Mutating a nanobody against a Caedibacter taeniospiralis toxin

The target was a toxin from Caedibacter taeniospiralis, possibly one domain of it.

Target sequence: MKFKYSEEKNSWLLEQRGIGFAEMITEIEKGNIIDIVMHTNQTRYPHQRVMRILCLGTVYCVPYVKETEDVFFLKTLYPSRKATKEYLRQLKEE

Starting nanobody, numbered sequentially along the chain: QVQLVESGGGSVQAGGSLRLSCAASGNINEDTNFGWFRQAPGKEREGVAALINALNIPYYADSVKGRFTVSLDNAKNTVYLQMNSLKPEDTALYYCAAFIRSGPIGTMPPKYVDYWGQGTQVTVSA

Backbone model:
């Protein structure tokens, strides 16, 4: 299983958001994938799927493209307030 | 609605191999994730392996890494657990599981399992 990304985009994410693809890949390897969903904006991003990843109590959305059976290109990452609230609510349903 | 039916359990001597099968039917798609759990007498059910279907990413408990392999045959909707180098400690009732709810699936939390199979017994003698 291999993950690729733009080095330029990663540098931008680290500078602007303090988190990059390496952190996402680390959480994927730990098993912190919440689910895989279709991108909500199918008009702008048709057929695009999104990994939702738990990292430090926040759920991040990571849109990706499957290049081969074993290779995934990570396009960007952003936190999801909605997905984070849903995850936290599930924790309270003991 | 998802139905899970395990098979392939049995008795084997330590060092041996078994392959468990789990036939999945019903409302199955690429967003359905799978796992294998086991329960020994007097113990709580524990995660053994999980598979993120859409990405084909497997996860394993530390106790089985390098010995067990989880896989999916999409054409047959059948999940497999190949168990090699079996130890007496692997003796347990093995359950197939399906995850549909959102949660950190690769950590194999039983509370996020939506559907359980009935289980198949694996017995490993010294």

All structures and binding outcomes here came from prediction, and none was measured.

Step 1. Mutating Ile57 to Arg in the nanobody's CDR2 left predicted binding about the same. Both side chains lay against the target's Met1, and the binder's Lys111 gained a contact with the target's Glu94, to no evident benefit. The starting design remained the incumbent, the best so far.

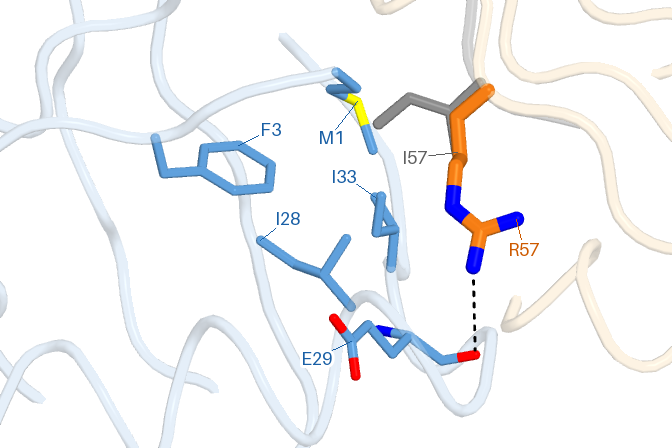
Ile57 to Arg near the target's Met1, Phe3 and Ile33, with the old side chain gray, the new one orange and target residues blue. In every panel, a dashed line is a polar contact in that particular model; the text follows the consensus of the predictions, so the two can differ.

Step 2. Asp31 to Glu in CDR1, Tyr59 to Leu in CDR2 and Ser102 to Asn in CDR3 were together computed to be highly unfavorable. Asp31 had formed a salt bridge with the target's Arg49, Tyr59 had hydrogen-bonded to the target's Ile28 backbone, and Ser102 to the target's Asp35 and Gln90. The variant could not be placed reliably, and no single mutation could be blamed. None was kept.

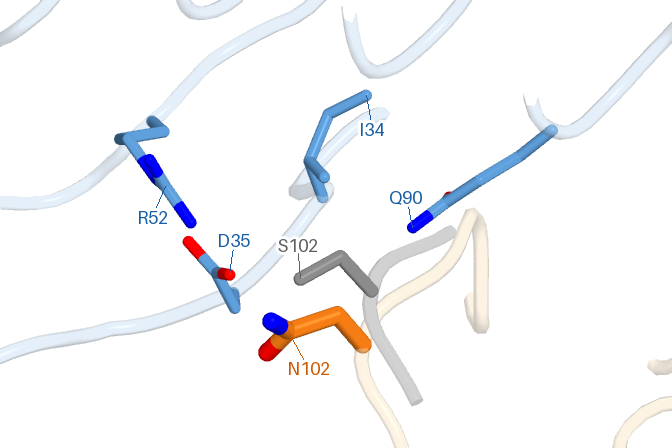
Ser102 to Asn beside the target's Ile34, Asp35, Arg52 and Gln90.

Step 3. With Gly103 to Ile in CDR3, the nanobody was predicted to bind more tightly, and this variant became the incumbent. The main-chain hydrogen bond to the target's Ile34 persisted. Elsewhere, the binder's Ile57 reached the target's Phe72, while its Asp31 lost the salt bridge. Since the new side chain added no steady contact, the gain may have come from stiffening the loop.

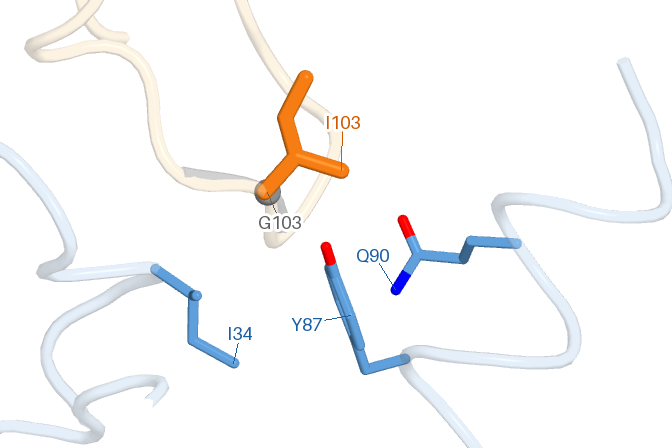
Gly103 to Ile among the target's Ile34, Tyr87 and Gln90.

Step 4. Tyr112 to Lys in CDR3 made little difference to the modelled interface. Tyrosine had rested on the target's Leu91 and Glu94; lysine gave up Leu91 and formed a salt bridge with Glu94. The charge pair apparently just offset the lost packing, and the incumbent stood.

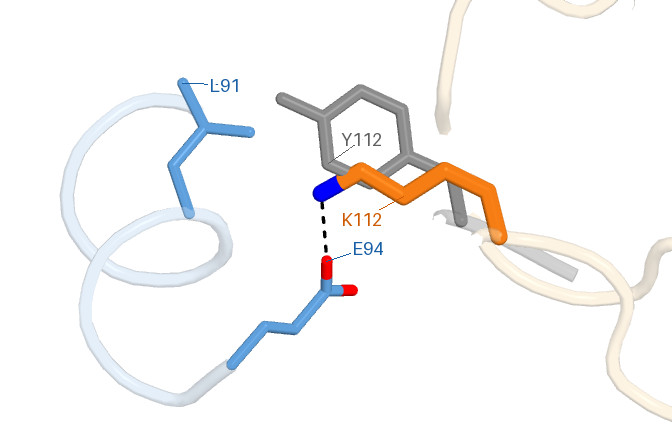
Tyr112 to Lys with the target's Leu91 and Glu94.

Step 5. The variant carrying Tyr59 to Gln was expected to be a far weaker binder, and no dependable binding mode emerged. Tyrosine had covered the target's Gly31 while hydrogen-bonding to the backbone of the target's Ile28. Glutamine can also donate hydrogen bonds, but probably lacked the reach and flat face for both jobs. Tyr59 stayed.

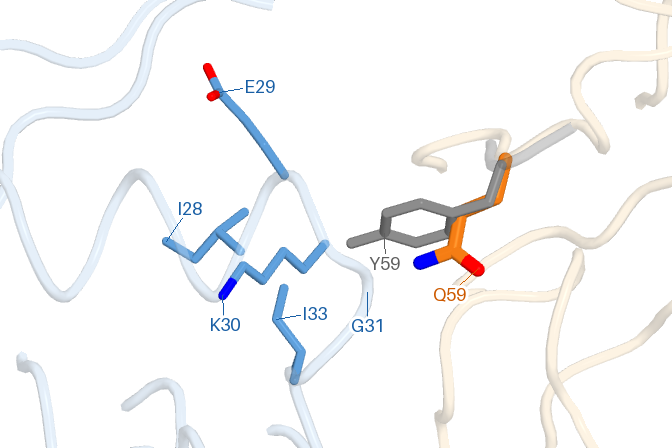
Tyr59 to Gln, laid onto the earlier design's pose, near the target's Ile28, Glu29 and Gly31.

Step 6. Changing the binder's Ile28 to Leu in CDR1 was computed to be roughly neutral. Neither isomer touched the target steadily, so the interface had little to gain or lose. The incumbent was unchanged.

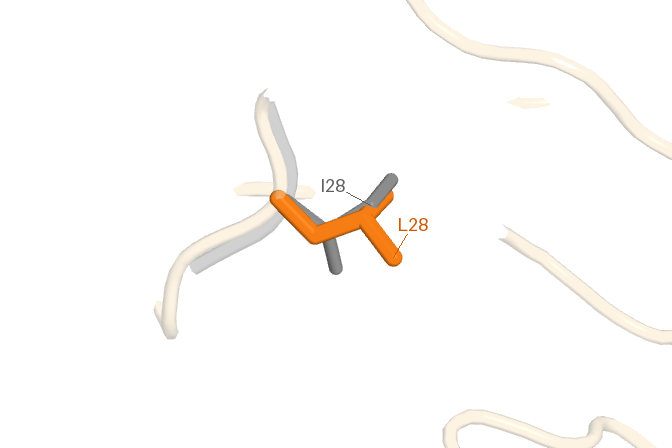
The binder's Ile28 to Leu, with no target residue close enough to be drawn.

Step 7. The modelled interface deteriorated sharply with Leu55 to Trp in CDR2. Leucine had sat against a largely hydrophobic patch formed by the target's Ile36, Met51, Tyr64 and Phe72. Tryptophan touched the same residues and added a hydrogen bond to Tyr64, so the contacts alone did not explain the loss. The indole may have been too bulky, and it was dropped.

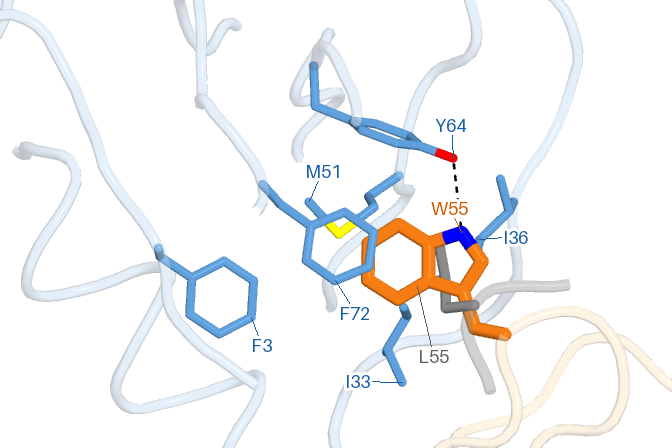
Leu55 to Trp against the target's Ile36, Met51, Tyr64 and Phe72.

Step 8. With Leu55 to Gln, the nanobody was predicted to bind much more weakly. Its position on the target became uncertain, leaving no new contacts to inspect. Glutamine is close to leucine in size, which suggested that the cost lay in burying a polar amide against that hydrophobic patch. Leucine was retained.

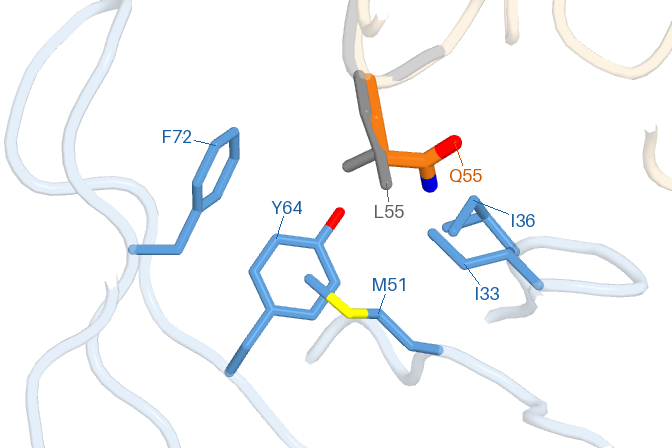
Leu55 to Gln, laid onto the earlier design's pose, facing the target's Ile36, Met51, Tyr64 and Phe72.

Step 9. Phe34 to Val in the binder's CDR1, with Ile103 to Arg and Pro104 to Arg in CDR3, was computed to be strongly unfavorable. Binder position 34 had no lasting target contact either way. Arg103 hydrogen-bonded to the target's Gln90, and Arg104 to the target's Asn32 and Tyr87, where proline had packed. However, the binder's Arg101 lost its salt bridge to the target's Glu94, and Ser102 its bond to the target's Asp35. Losing the rigid proline may have reshaped the loop, though no mutation was isolated. All were discarded.

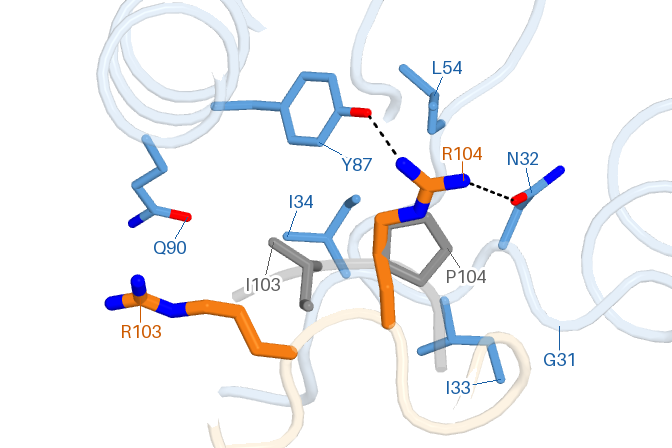
Pro104 to Arg and Ile103 to Arg near the target's Asn32, Ile34, Tyr87 and Gln90.

Step 10. Arg101 to Leu in CDR3 gave what was expected to be a much weaker binder. The salt bridge to the target's Glu94 vanished, and leucine only grazed the target's Ile34. The neighboring Ser102 also let go of the target's Asp35, suggesting that arginine had helped to anchor the loop. Arg101 remained.

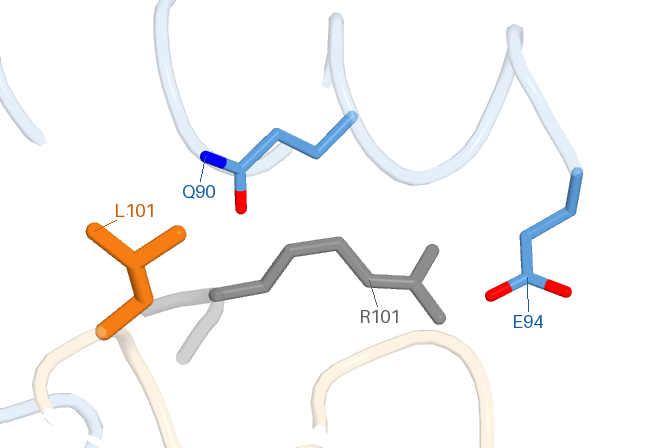
Arg101 to Leu with the target's Gln90 and Glu94.

Step 11. Under Ile57 to Phe, Ser102 to His and Thr107 to Arg, the modelled interface deteriorated greatly. Phe57 kept the target's Met1 but lost its Phe72. His102 still bonded to the target's Asp35, but lacked the main-chain bond that serine had made to the target's Gln90. CDR3 position 107 only brushed the target before and after. The cost could not be apportioned, and the incumbent held.

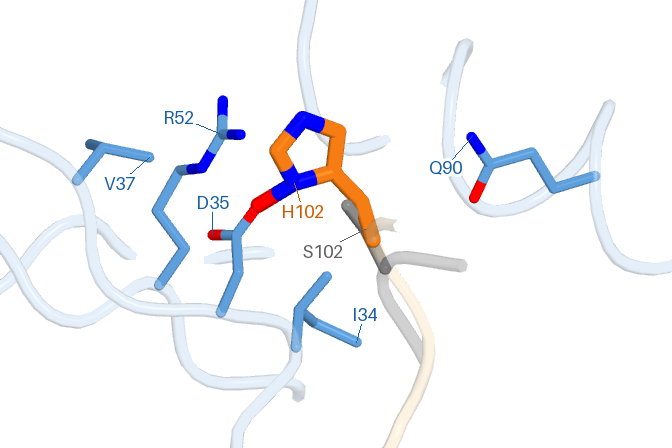
Ser102 to His among the target's Ile34, Asp35, Arg52 and Gln90.

Step 12. Ile52 to Gln in CDR2 was computed to be favorable and entered the incumbent. Isoleucine had skimmed the target's Ile33, and glutamine lightly touched Ile36 as well, hardly enough to explain the gain. The benefit may have been indirect: the binder's Asp31 recovered its salt bridge and Ile105 made a main-chain bond with the target's Gly31, although Ile57 and Tyr112 lost some packing.

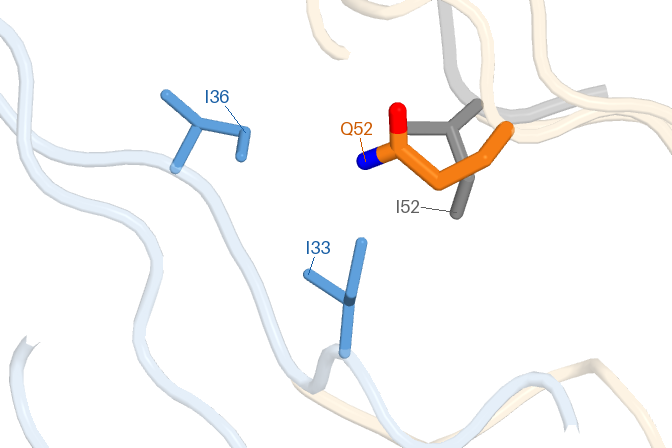
Ile52 to Gln beside the target's Ile33 and Ile36.

Step 13. A variant combining Ile103 to Phe, Pro104 to Tyr and Tyr112 to Met was predicted to bind far more weakly. Both new rings met the target's Tyr87, and Met112 touched the target's Glu94 instead of Leu91. Position 103 lost its main-chain bond to the target's Ile34, and Ser102 parted from the target's Asp35. The mutations may jointly have pushed CDR3 out of register, and none was adopted.

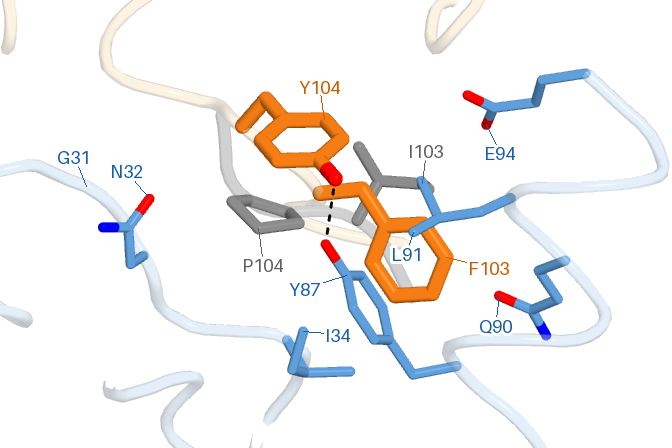
Pro104 to Tyr and Ile103 to Phe near the target's Ile34, Tyr87, Gln90 and Leu91.

Step 14. The binder's Ile28 to Leu, Leu55 to Ala and Ile103 to Arg together improved the modelled interface, and all joined the incumbent. Leu28, neutral in step 6, still made no steady contact. Ala55 kept only Phe72 of the target's hydrophobic patch, but its backbone bonded to the target's Lys66, while the binder's Gln52 settled against the target's Ile36. Arg103 preserved the main-chain bond to the target's Ile34 and added packing on Leu91, a bond to the Gln90 backbone and a salt bridge to Glu94. Credit could not be assigned, but the contrast with step 9 suggested that the value of Arg103 depended on its context.

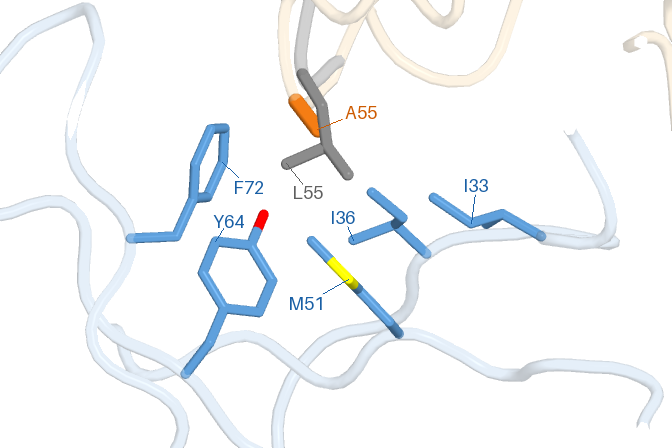
Leu55 to Ala facing the target's Ile36, Met51, Tyr64 and Phe72.

Step 15. Ser102 to Asp was computed to be very unfavorable. In place of a hydroxyl bonded to the target's Asp35, it set one carboxylate beside another. Repulsion probably displaced the binder, whose Arg103 lost its main-chain bond to the target's Ile34 and whose Glu30 lost its salt bridge to the target's Arg49. Serine was kept.

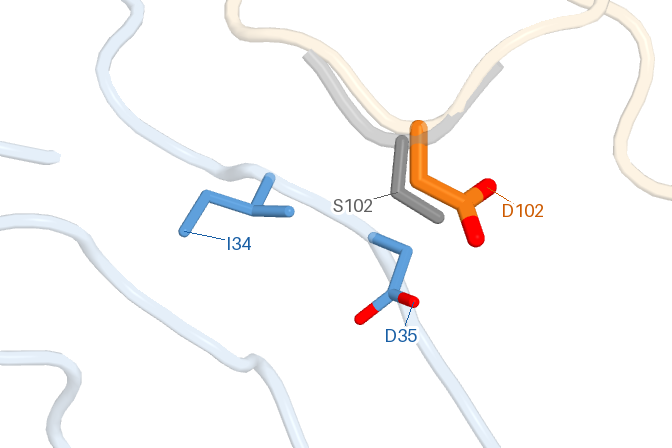
Ser102 to Asp next to the target's Ile34 and Asp35.

Step 16. With Tyr59 to His, the design was expected to be a far weaker binder. Histidine still covered the target's Gly31 but made no hydrogen bond to the target's Ile28 backbone. A ring alone was apparently insufficient without the reach of tyrosine's hydroxyl. The incumbent stayed.

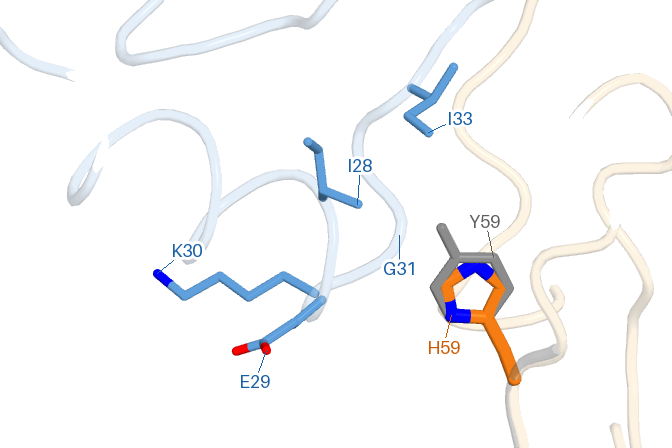
Tyr59 to His near the target's Ile28, Glu29 and Gly31.

The best design was that of step 14, differing from the start by Ile28 to Leu, Ile52 to Gln, Leu55 to Ala and Gly103 to Arg. It was predicted to bind far more tightly than the starting nanobody, with a confidently modelled interface.

Final sequence: QVQLVESGGGSVQAGGSLRLSCAASGNLNEDTNFGWFRQAPGKEREGVAALQNAANIPYYADSVKGRFTVSLDNAKNTVYLQMNSLKPEDTALYYCAAFIRSRPIGTMPPKYVDYWGQGTQVTVSA

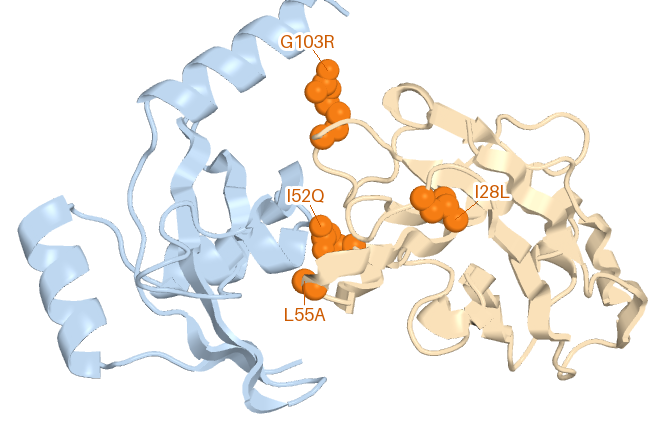
The whole final complex, with the target pale blue, the binder pale orange and side chains that differ from the start as orange spheres.

The predictions favored a CDR3 whose backbone paired with the target's Ile34 and Gly31. Along it, they favored positive Arg101 facing the target's Glu94, small neutral Ser102 at the target's Asp35, and Pro104 against the target's Asn32, Ile34 and Tyr87. Position 103 did better with isoleucine than glycine and, in the final combination, accepted an arginine reaching the target's Glu94.

In CDR2, they favored Tyr59, with its ring on the target's Gly31 and a hydrogen bond to the target's Ile28 backbone. Gln52 lay against the target's Ile36, and position 55 suited a small or medium nonpolar side chain near the target's Phe72. In CDR1, Glu30 paired with the target's Arg49, whereas Asp31's salt bridge appeared dispensable.

The predictions argued against an acid at binder position 102, removing the charge at 101, shortening Tyr59, and a bulky or polar side chain at 55. Replacing Pro104 also fared poorly, though only combinations were tried. Added contacts seldom made up for disturbing the hydrogen bonds that appeared to hold the loops in place.